# Changing a minibinder against a MerR family regulator

Our target is a MerR family transcriptional regulator from Gammaproteobacteria.

Here is the target's sequence: MAVTGMIFDETAEITVVELCAACSVDQQMIKDLIAEGILELIDNGGEKTRLPYSSVRRTHTVVHLQRDLGVNLAGAALALELLERIEHLRARLRQR

And here is the minibinder we start from: MSIEEFRELFREVLEEALEVGELSEEVIEELAKRIRKIKNEEFREQMLEVLKEVAEEFRKENS

Backbone model:
């Protein structure tokens, strides 16, 4: 159990189909996230297209941002980038 | 997270970028272009307002 939750390496991949199921979104949403630059492919294999497993968290966050802020993907992309930047800024300050 | 809370986070990020010398007219204009694509009017206006305020601060410091 803990081993599967601690894998940050090459085994941390997900297919588009699995990502859709995990986040309750359709494949068009995944395509739009890739086009917006929110998600990046590992390789393109159609339905077997693989992405980093971190795509689950990013997709989940984008879905919540769209809902919570009432924004399109452009708005969610900016919001996601800023949240990630603020986490970096705050982590740096705490290191002191 | 609400729009108001996000507005304050955006200000925090922009103020830090200003402090460390990462803002420029090009960065400010690119952010404005991205914000204009947002379809929620309240969110868009709040983000543009914050950007405008920090941009004015940048220009005063770099006139």
């Amino acid at each position: 159990m803990a081993v599967t939750g601690m894998i940050f390496d090459e085994t941390a991949e997900i297919t588009v189909v699995e990502l859709c199921a995990a986040c309750s979104v359709d494949q068009q949403m995944i395509k739009d996230l890739i086009a917006e630059g929110i998600l990046e492919l590992i390789d393109n294999g159609g339905e077997k297209t693989r992405l980093p497993y971190s795509s689950v968290r990013r997709t989940h966050t984008v879905v919540h941002l769209q809902r919570d802020l009432g924004v399109n993907l452009a708005g969610a992309a900016l919001a996601l980038e800023l949240l990630e930047r603020i986490e970096h800024l705050r982590a740096r300050l705490r290191q002191r | 997270m609400s729009i108001e809370e996000f507005r304050e986070l955006f200000r925090e990020v922009l103020e830090e970028a200003l402090e460390v010398g990462e803002l420029s007219e090009e960065v400010i204009e690119e952010l404005a272009k991205r914000i204009r694509k947002i379809k929620n009017e309240e969110f868009r206006e709040q983000m543009l307002e914050v950007l405008k305020e920090v941009a004015e601060e940048f220009r005063k410091e770099n006139s």

Every structure you meet here, and every gain, loss or tie, is a computed estimate rather than a measurement.

## 1. Glu30→Gln

We begin in the binder's second helix with Glu30→Gln, where the glutamate has no lasting contact with the target. If I had to sum up the prediction in a word, it would be better.

Gln30 finds no steady partner either, although binder Ile38 now meets target Ala74. The contacts don't really explain the gain. This design becomes our running best.

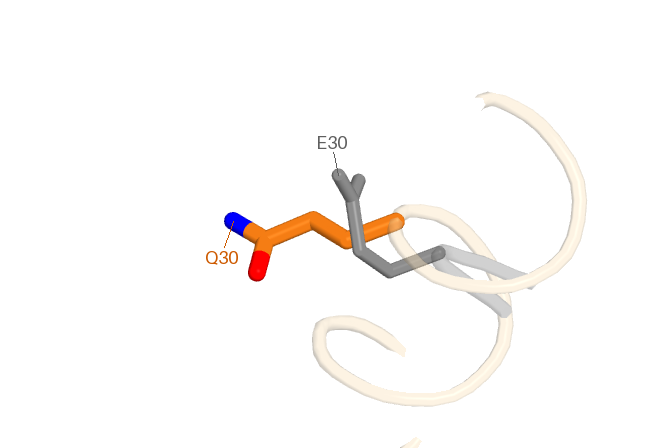
Glu30→Gln, with the old side chain gray and the new one orange; target residues, blue in close-ups, are too distant to appear here. The close-ups each come from a single predicted structure, whose polar contacts are dashed; the text goes by what most predictions agree on, which may be fewer bonds.

## 2. Phe10→Tyr

Phe10→Tyr adds a hydroxyl to a first-helix ring that rests against target Leu82. This variant is predicted to bind less tightly than the running best.

Tyr10 still touches that leucine, but binder Val13 loses it, and other contacts rearrange. A polar hydroxyl may be awkward in such oily surroundings. We keep phenylalanine.

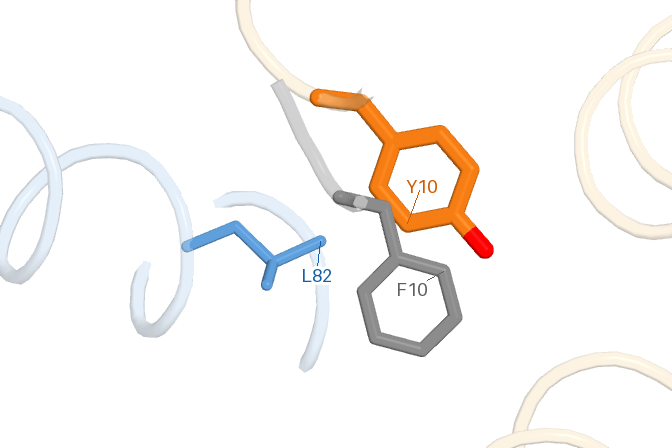
Phe10→Tyr beside target Leu82.

## 3. Glu16→Asp

Further along that helix, Glu16→Asp shortens a side chain that lies against target Leu89 and forms a salt bridge with target Arg92. The computed affinity comes back essentially flat.

Aspartate keeps both interactions, so the shorter acid apparently reaches far enough. The running best stays as it is.

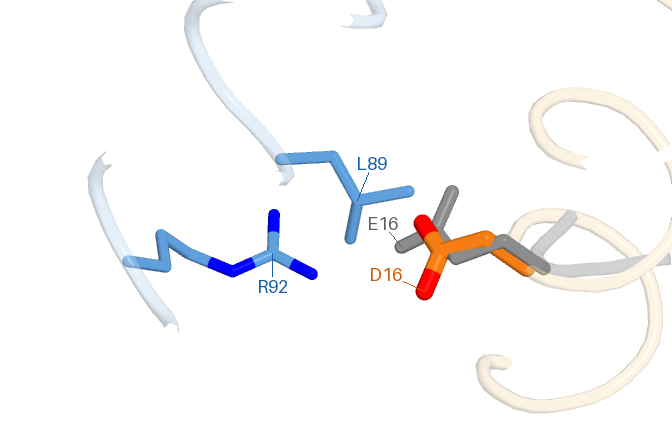
Glu16→Asp with target Leu89 and Arg92.

## 4. Arg34→Gly/Ile38→Leu

Now take Arg34→Gly/Ile38→Leu. The arginine, in the second helix, pairs with target Glu81, and the loop isoleucine sits against target Val71, Ala74 and Gly75. Following these changes, the binder is expected to bind far more weakly.

No reliable bound arrangement emerges. Glycine removes a charge and may loosen the helix, while leucine branches differently and may fit poorly, but we can't separate the two effects. Neither change goes forward.

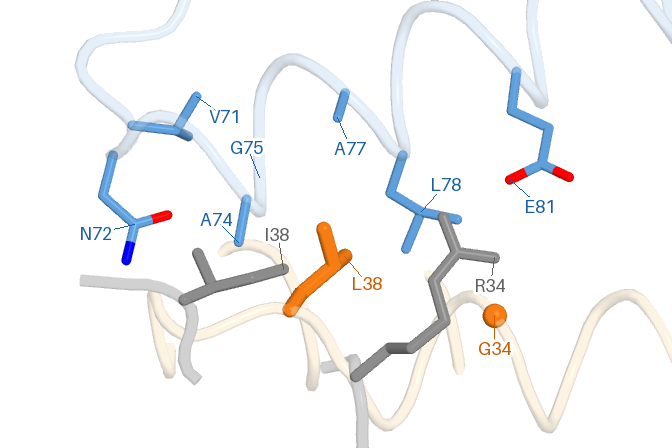
Arg34→Gly/Ile38→Leu, with target residues including Val71, Ala74, Gly75 and Glu81.

## 5. Lys39→Gly

Lys39→Gly strips the side chain from a loop residue that leans on target Asn72 and also makes a backbone hydrogen bond to it. By the prediction, this change likely disfavors complex formation.

The hydrogen bond survives, but the packing goes, as does binder Ile38's contact with target Ala74. Perhaps the more flexible loop sits less snugly. Lysine stays.

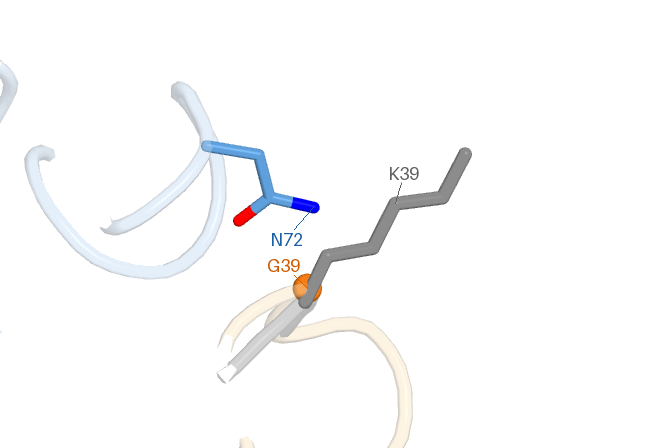
Lys39→Gly next to target Asn72.

## 6. Val13→Ile/Phe43→Arg

Val13→Ile/Phe43→Arg involves two hydrophobic spots. The first-helix valine touches target Leu82 and Arg85, and the third-helix phenylalanine touches target Leu69 and Val71. Relative to the running best, the pair greatly weakens the modelled association.

The binder can't be placed with any confidence. I suspect the charge introduced against a nonpolar patch, though the bulkier isoleucine could contribute. We drop both.

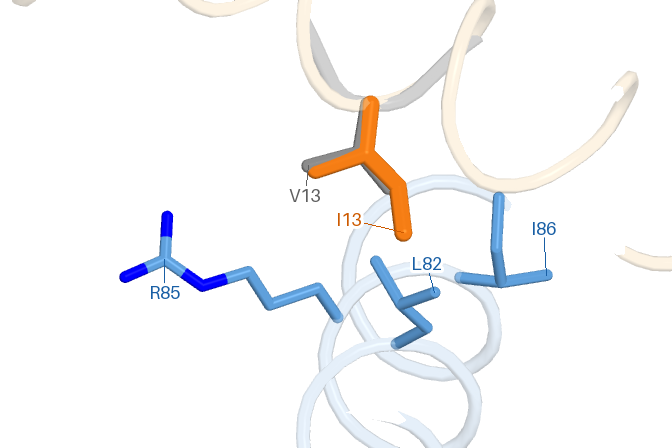
Val13→Ile, overlaid on the earlier design's pose, with target Leu82, Arg85 and Ile86.

## 7. Glu16→Ala/Arg34→Tyr

Glu16→Ala/Arg34→Tyr replaces the binder's salt-bridge partners for target Arg92 and Glu81, respectively; the glutamate also touches target Leu89. My short summary of this prediction is much worse.

There is no trustworthy complex to inspect. Neither new side chain is charged, so lost ion pairs are a plausible cause, though we can't apportion the blame. The running best stands.

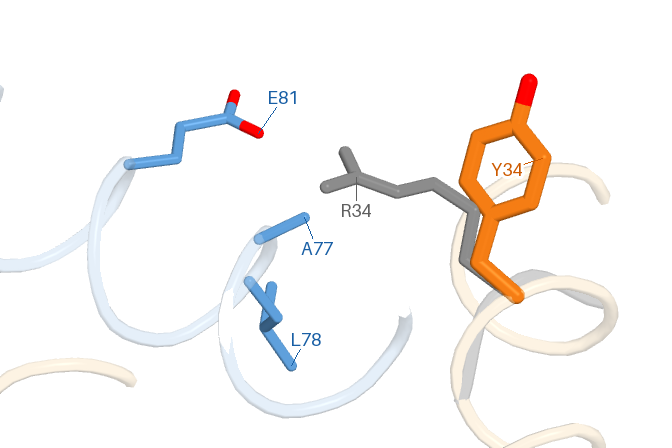
Arg34→Tyr, overlaid on the earlier design's pose, with target Ala77, Leu78 and Glu81.

## 8. Arg34→Gln/Phe43→Leu

With Arg34→Gln/Phe43→Leu, the partner of target Glu81 stays polar, and the residue against target Leu69 and Val71 stays hydrophobic. This variant is predicted to bind far less tightly than the running best.

Again the placement is uncertain, and we keep neither change. Every design replacing binder Arg34 has fared badly, which suggests that its charge matters, but each carries a second change too.

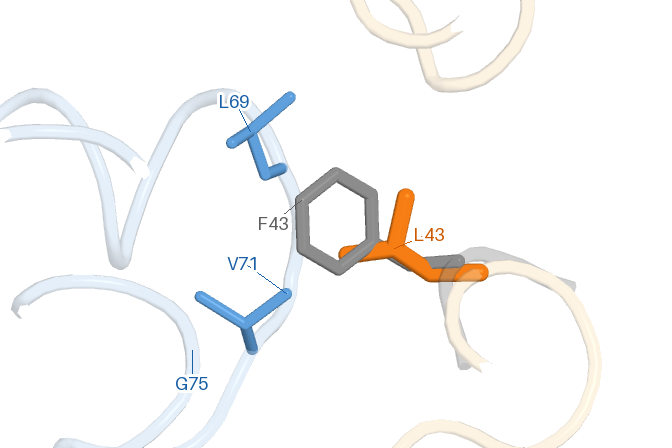
Phe43→Leu with target Leu69, Val71 and Gly75.

## 9. Ser2→Ala/Lys33→Glu

Next comes Ser2→Ala/Lys33→Glu. The serine, in the binder's opening loop, only grazes target Leu69, and the second-helix lysine has no regular target partner. Here the computed affinity goes up.

The binder shifts. Its Ala2 and Glu5 settle against target Leu69, and its Phe6 trades target Leu65 and Leu69 for Gly75 and Leu78. Alanine may suit the leucine better than polar serine does, while binder Glu33, without a steady contact, could act indirectly. Neither gets sole credit, and both enter the running best.

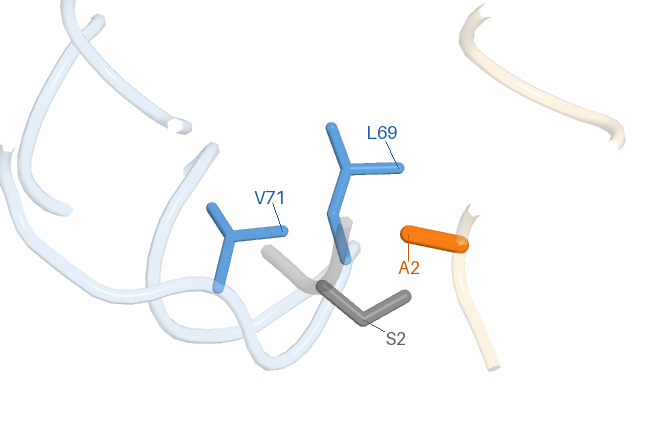
Ser2→Ala near target Leu69 and Val71, with the old binder superimposed on the new pose.

## 10. Phe6→Met/Leu9→Phe

Phe6→Met/Leu9→Phe moves an aromatic ring along the first helix. The old phenylalanine covers target Gly75, Leu78 and Ala79, and the leucine meets target Ala79, Leu82 and Leu83. After this exchange, the binder is expected to bind more weakly.

In a shifted pose, Met6 touches target Leu69, Ala79, Leu82 and Leu83, and Phe9 touches target Leu83 and Ile86. Binder Glu5, Glu16 and Glu19 lose contacts. Shape seems to matter as well as oiliness, and we keep the original pair.

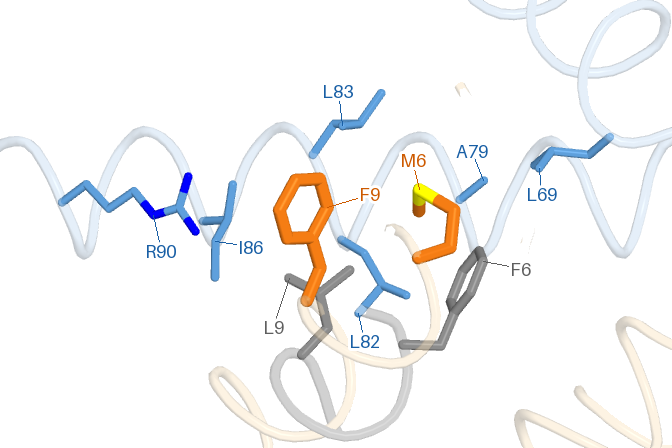
Phe6→Met/Leu9→Phe, with the old binder superimposed on the new pose, among target residues including Leu69, Ala79, Leu82, Leu83 and Ile86.

## 11. Glu16→Lys/Glu22→Asp

Consider Glu16→Lys/Glu22→Asp. Binder Glu16 now lies against target Leu89 and Arg90, forming a salt bridge with the latter, while Glu22, in a binder loop, pairs with target Arg92. The prediction is that these changes disfavor complex formation.

The binder moves, Lys16 keeps only the leucine contact, and Asp22 has no steady partner. Lysine may be repelled by the arginines, and aspartate may fall short of them. We set both aside.

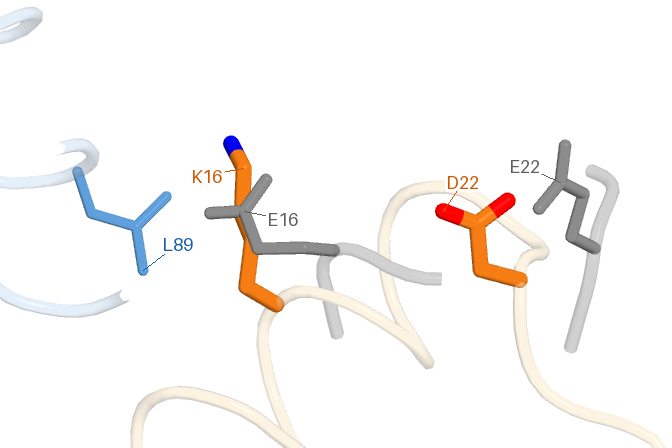
Glu16→Lys/Glu22→Asp and target Leu89, with the old binder superimposed on the new pose.

## 12. Glu16→Leu

Glu16→Leu puts a hydrophobic side chain in place of that same acid against target Leu89 and Arg90. Compared with the running best, it weakens the modelled association.

Leu16 touches target Leu89 and Leu93, and the salt bridge is gone. Further away, binder Glu5 leaves target Leu69, and binder Phe6 slips off target Gly75 and Leu78. In this setting, the new packing may not repay those losses. The running best is unchanged.

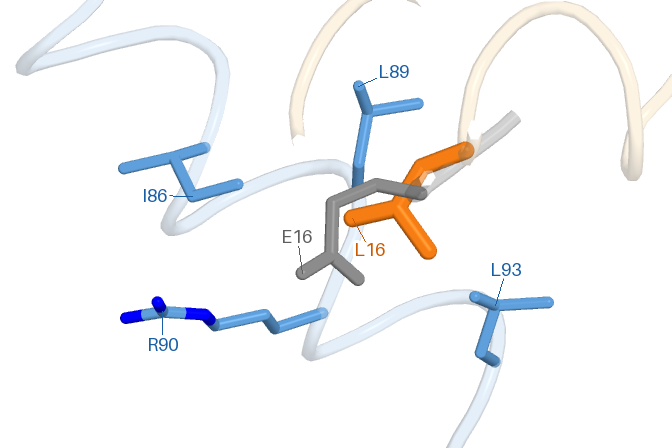
Glu16→Leu with target Ile86, Leu89, Arg90 and Leu93.

## 13. Val13→Trp

Val13→Trp enlarges a first-helix residue now nestled among target Leu82, Arg85 and Ile86. In a word, the prediction is worse.

Tryptophan keeps the first two contacts but loses the isoleucine, and the binder shifts, its Phe6 again leaving target Gly75 and Leu78. The ring is probably too bulky for this arrangement, so valine stays.

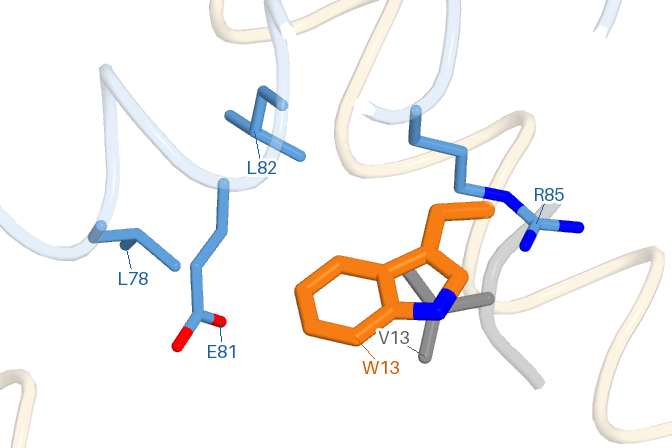
Val13→Trp near target Leu78, Glu81, Leu82 and Arg85, with the old binder superimposed on the new pose.

## 14. Glu16→Leu/Ala17→Ser

Glu16→Leu/Ala17→Ser alters first-helix neighbors: the acid that meets target Leu89 and Arg90, and an alanine that just brushes target Leu89. This variant is predicted to bind more tightly than the running best.

Leu16 lies against target Ile86, Leu89 and Arg90. Binder Val20 gains target Leu89 and Arg92, and binder Glu22 pairs with target Arg85, although binder Val13 loses some packing.

Remember that the leucine alone loses ground. Adding serine reverses that, even though it hardly touches the target, perhaps by adjusting how the helix sits. We haven't seen serine alone, and we carry both forward.

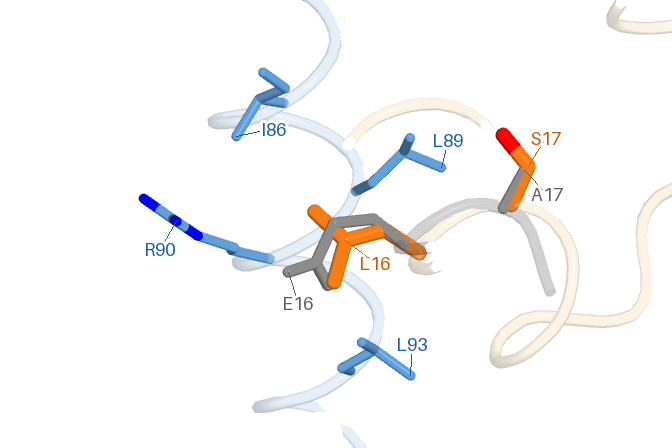
Glu16→Leu/Ala17→Ser with target Ile86, Leu89, Arg90 and Leu93.

## 15. Ala2→Met/Phe6→Tyr

In Ala2→Met/Phe6→Tyr, the loop alanine by now only skims target Leu69 and Val71, while the phenylalanine covers target Gly75, Leu78 and Ala79. The computed affinity stays about level.

Both new residues reach target Val71. Tyr6 also keeps the ring's contacts and hydrogen-bonds to the backbone of target Gly75. The cost of taking its hydroxyl out of water may offset the additions. We stay with the running best.

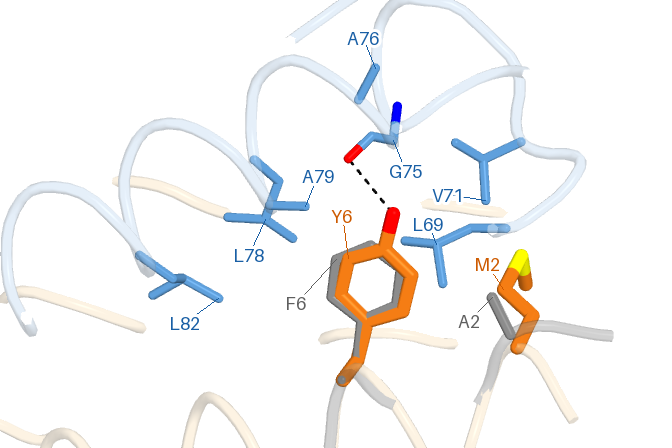
Ala2→Met/Phe6→Tyr, with target residues including Val71, Gly75, Leu78 and Ala79.

## 16. Phe10→Met/Ser17→Tyr

Phe10→Met/Ser17→Tyr replaces the first-helix ring on target Leu82 and the serine at the edge of target Leu89. With these changes, the binder is expected to hold the target more weakly.

Met10 retains target Leu82, and Tyr17 lies against target Arg85 and Leu89, hydrogen-bonding to the arginine. But binder Glu5 loses target Leu69, and binder Phe6 loses target Gly75 and Leu78. Local gains may come at the expense of fit elsewhere. We keep neither change.

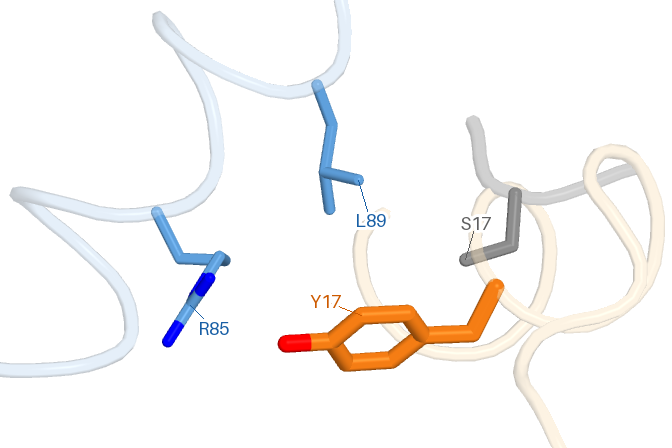
Ser17→Tyr with target Arg85 and Leu89.

## 17. Ser17→Trp

Ser17→Trp changes only that serine, with its faint contact to target Leu89. The prediction is that this strongly disfavors complex formation.

Trp17 reaches target Leu82, Arg85 and Leu89, but the binder shifts, and its Glu5 and Phe6 lose the same contacts as in the previous design. A large ring here probably pushes the helix out of its favored position. Serine stays.

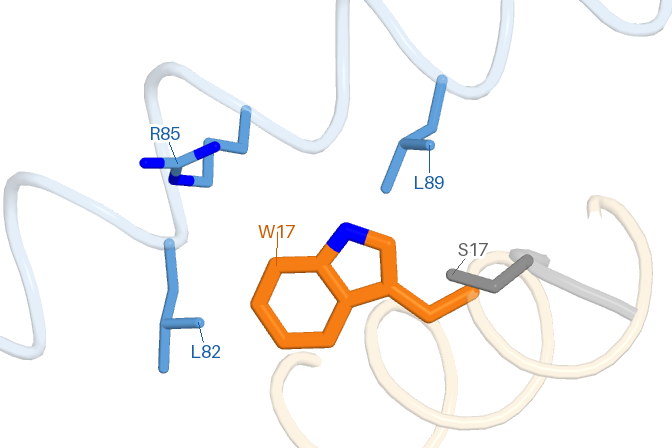
Ser17→Trp with target Leu82, Arg85 and Leu89.

## What this target wants from a binder

The overall best is design 14, which carries Ser2→Ala/Glu16→Leu/Ala17→Ser/Glu30→Gln/Lys33→Glu and is predicted to be far better than the start.

Here is its sequence: MAIEEFRELFREVLELSLEVGELSEEVIEQLAERIRKIKNEEFREQMLEVLKEVAEEFRKENS

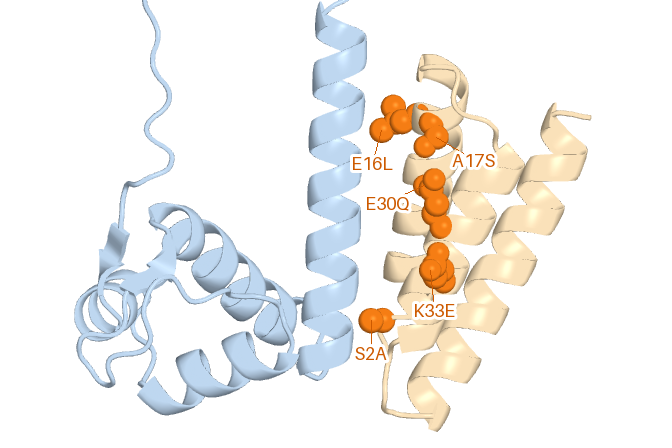
The final complex, with the target pale blue, the binder pale orange and side chains that differ from the start as orange spheres.

The predictions favor a binder helix with a well-fitted hydrophobic stripe. Binder Phe6 lays an aromatic ring over target Gly75, Leu78 and Ala79, and binder Leu9 and Phe10 meet target Leu82. The binder's aliphatic Val13, Leu16 and Val20 continue along target Ile86, Leu89 and Leu93, with Leu16 favored only once a small serine sits at 17. From the binder's third helix, Phe43 and Met47 add nonpolar cover for target Ala74, Gly75 and Leu78.

Around that stripe, the predictions favor complementary polar groups. Binder Glu12 pairs with target Arg90, binder Glu22 with target Arg85 and Arg92, and binder Arg34 with target Glu81. Binder Gln30 now hydrogen-bonds to target Arg85.

On the binder, they argue against tryptophan at 13 or 17, tyrosine at 10 and glycine at 39. Replacing Arg34 or Phe43 also looks risky, although that evidence comes only from paired changes. Above all, they favor keeping the whole helix seated: in the later designs, new contacts repeatedly fail to pay when binder Phe6 slides off target Gly75 and Leu78.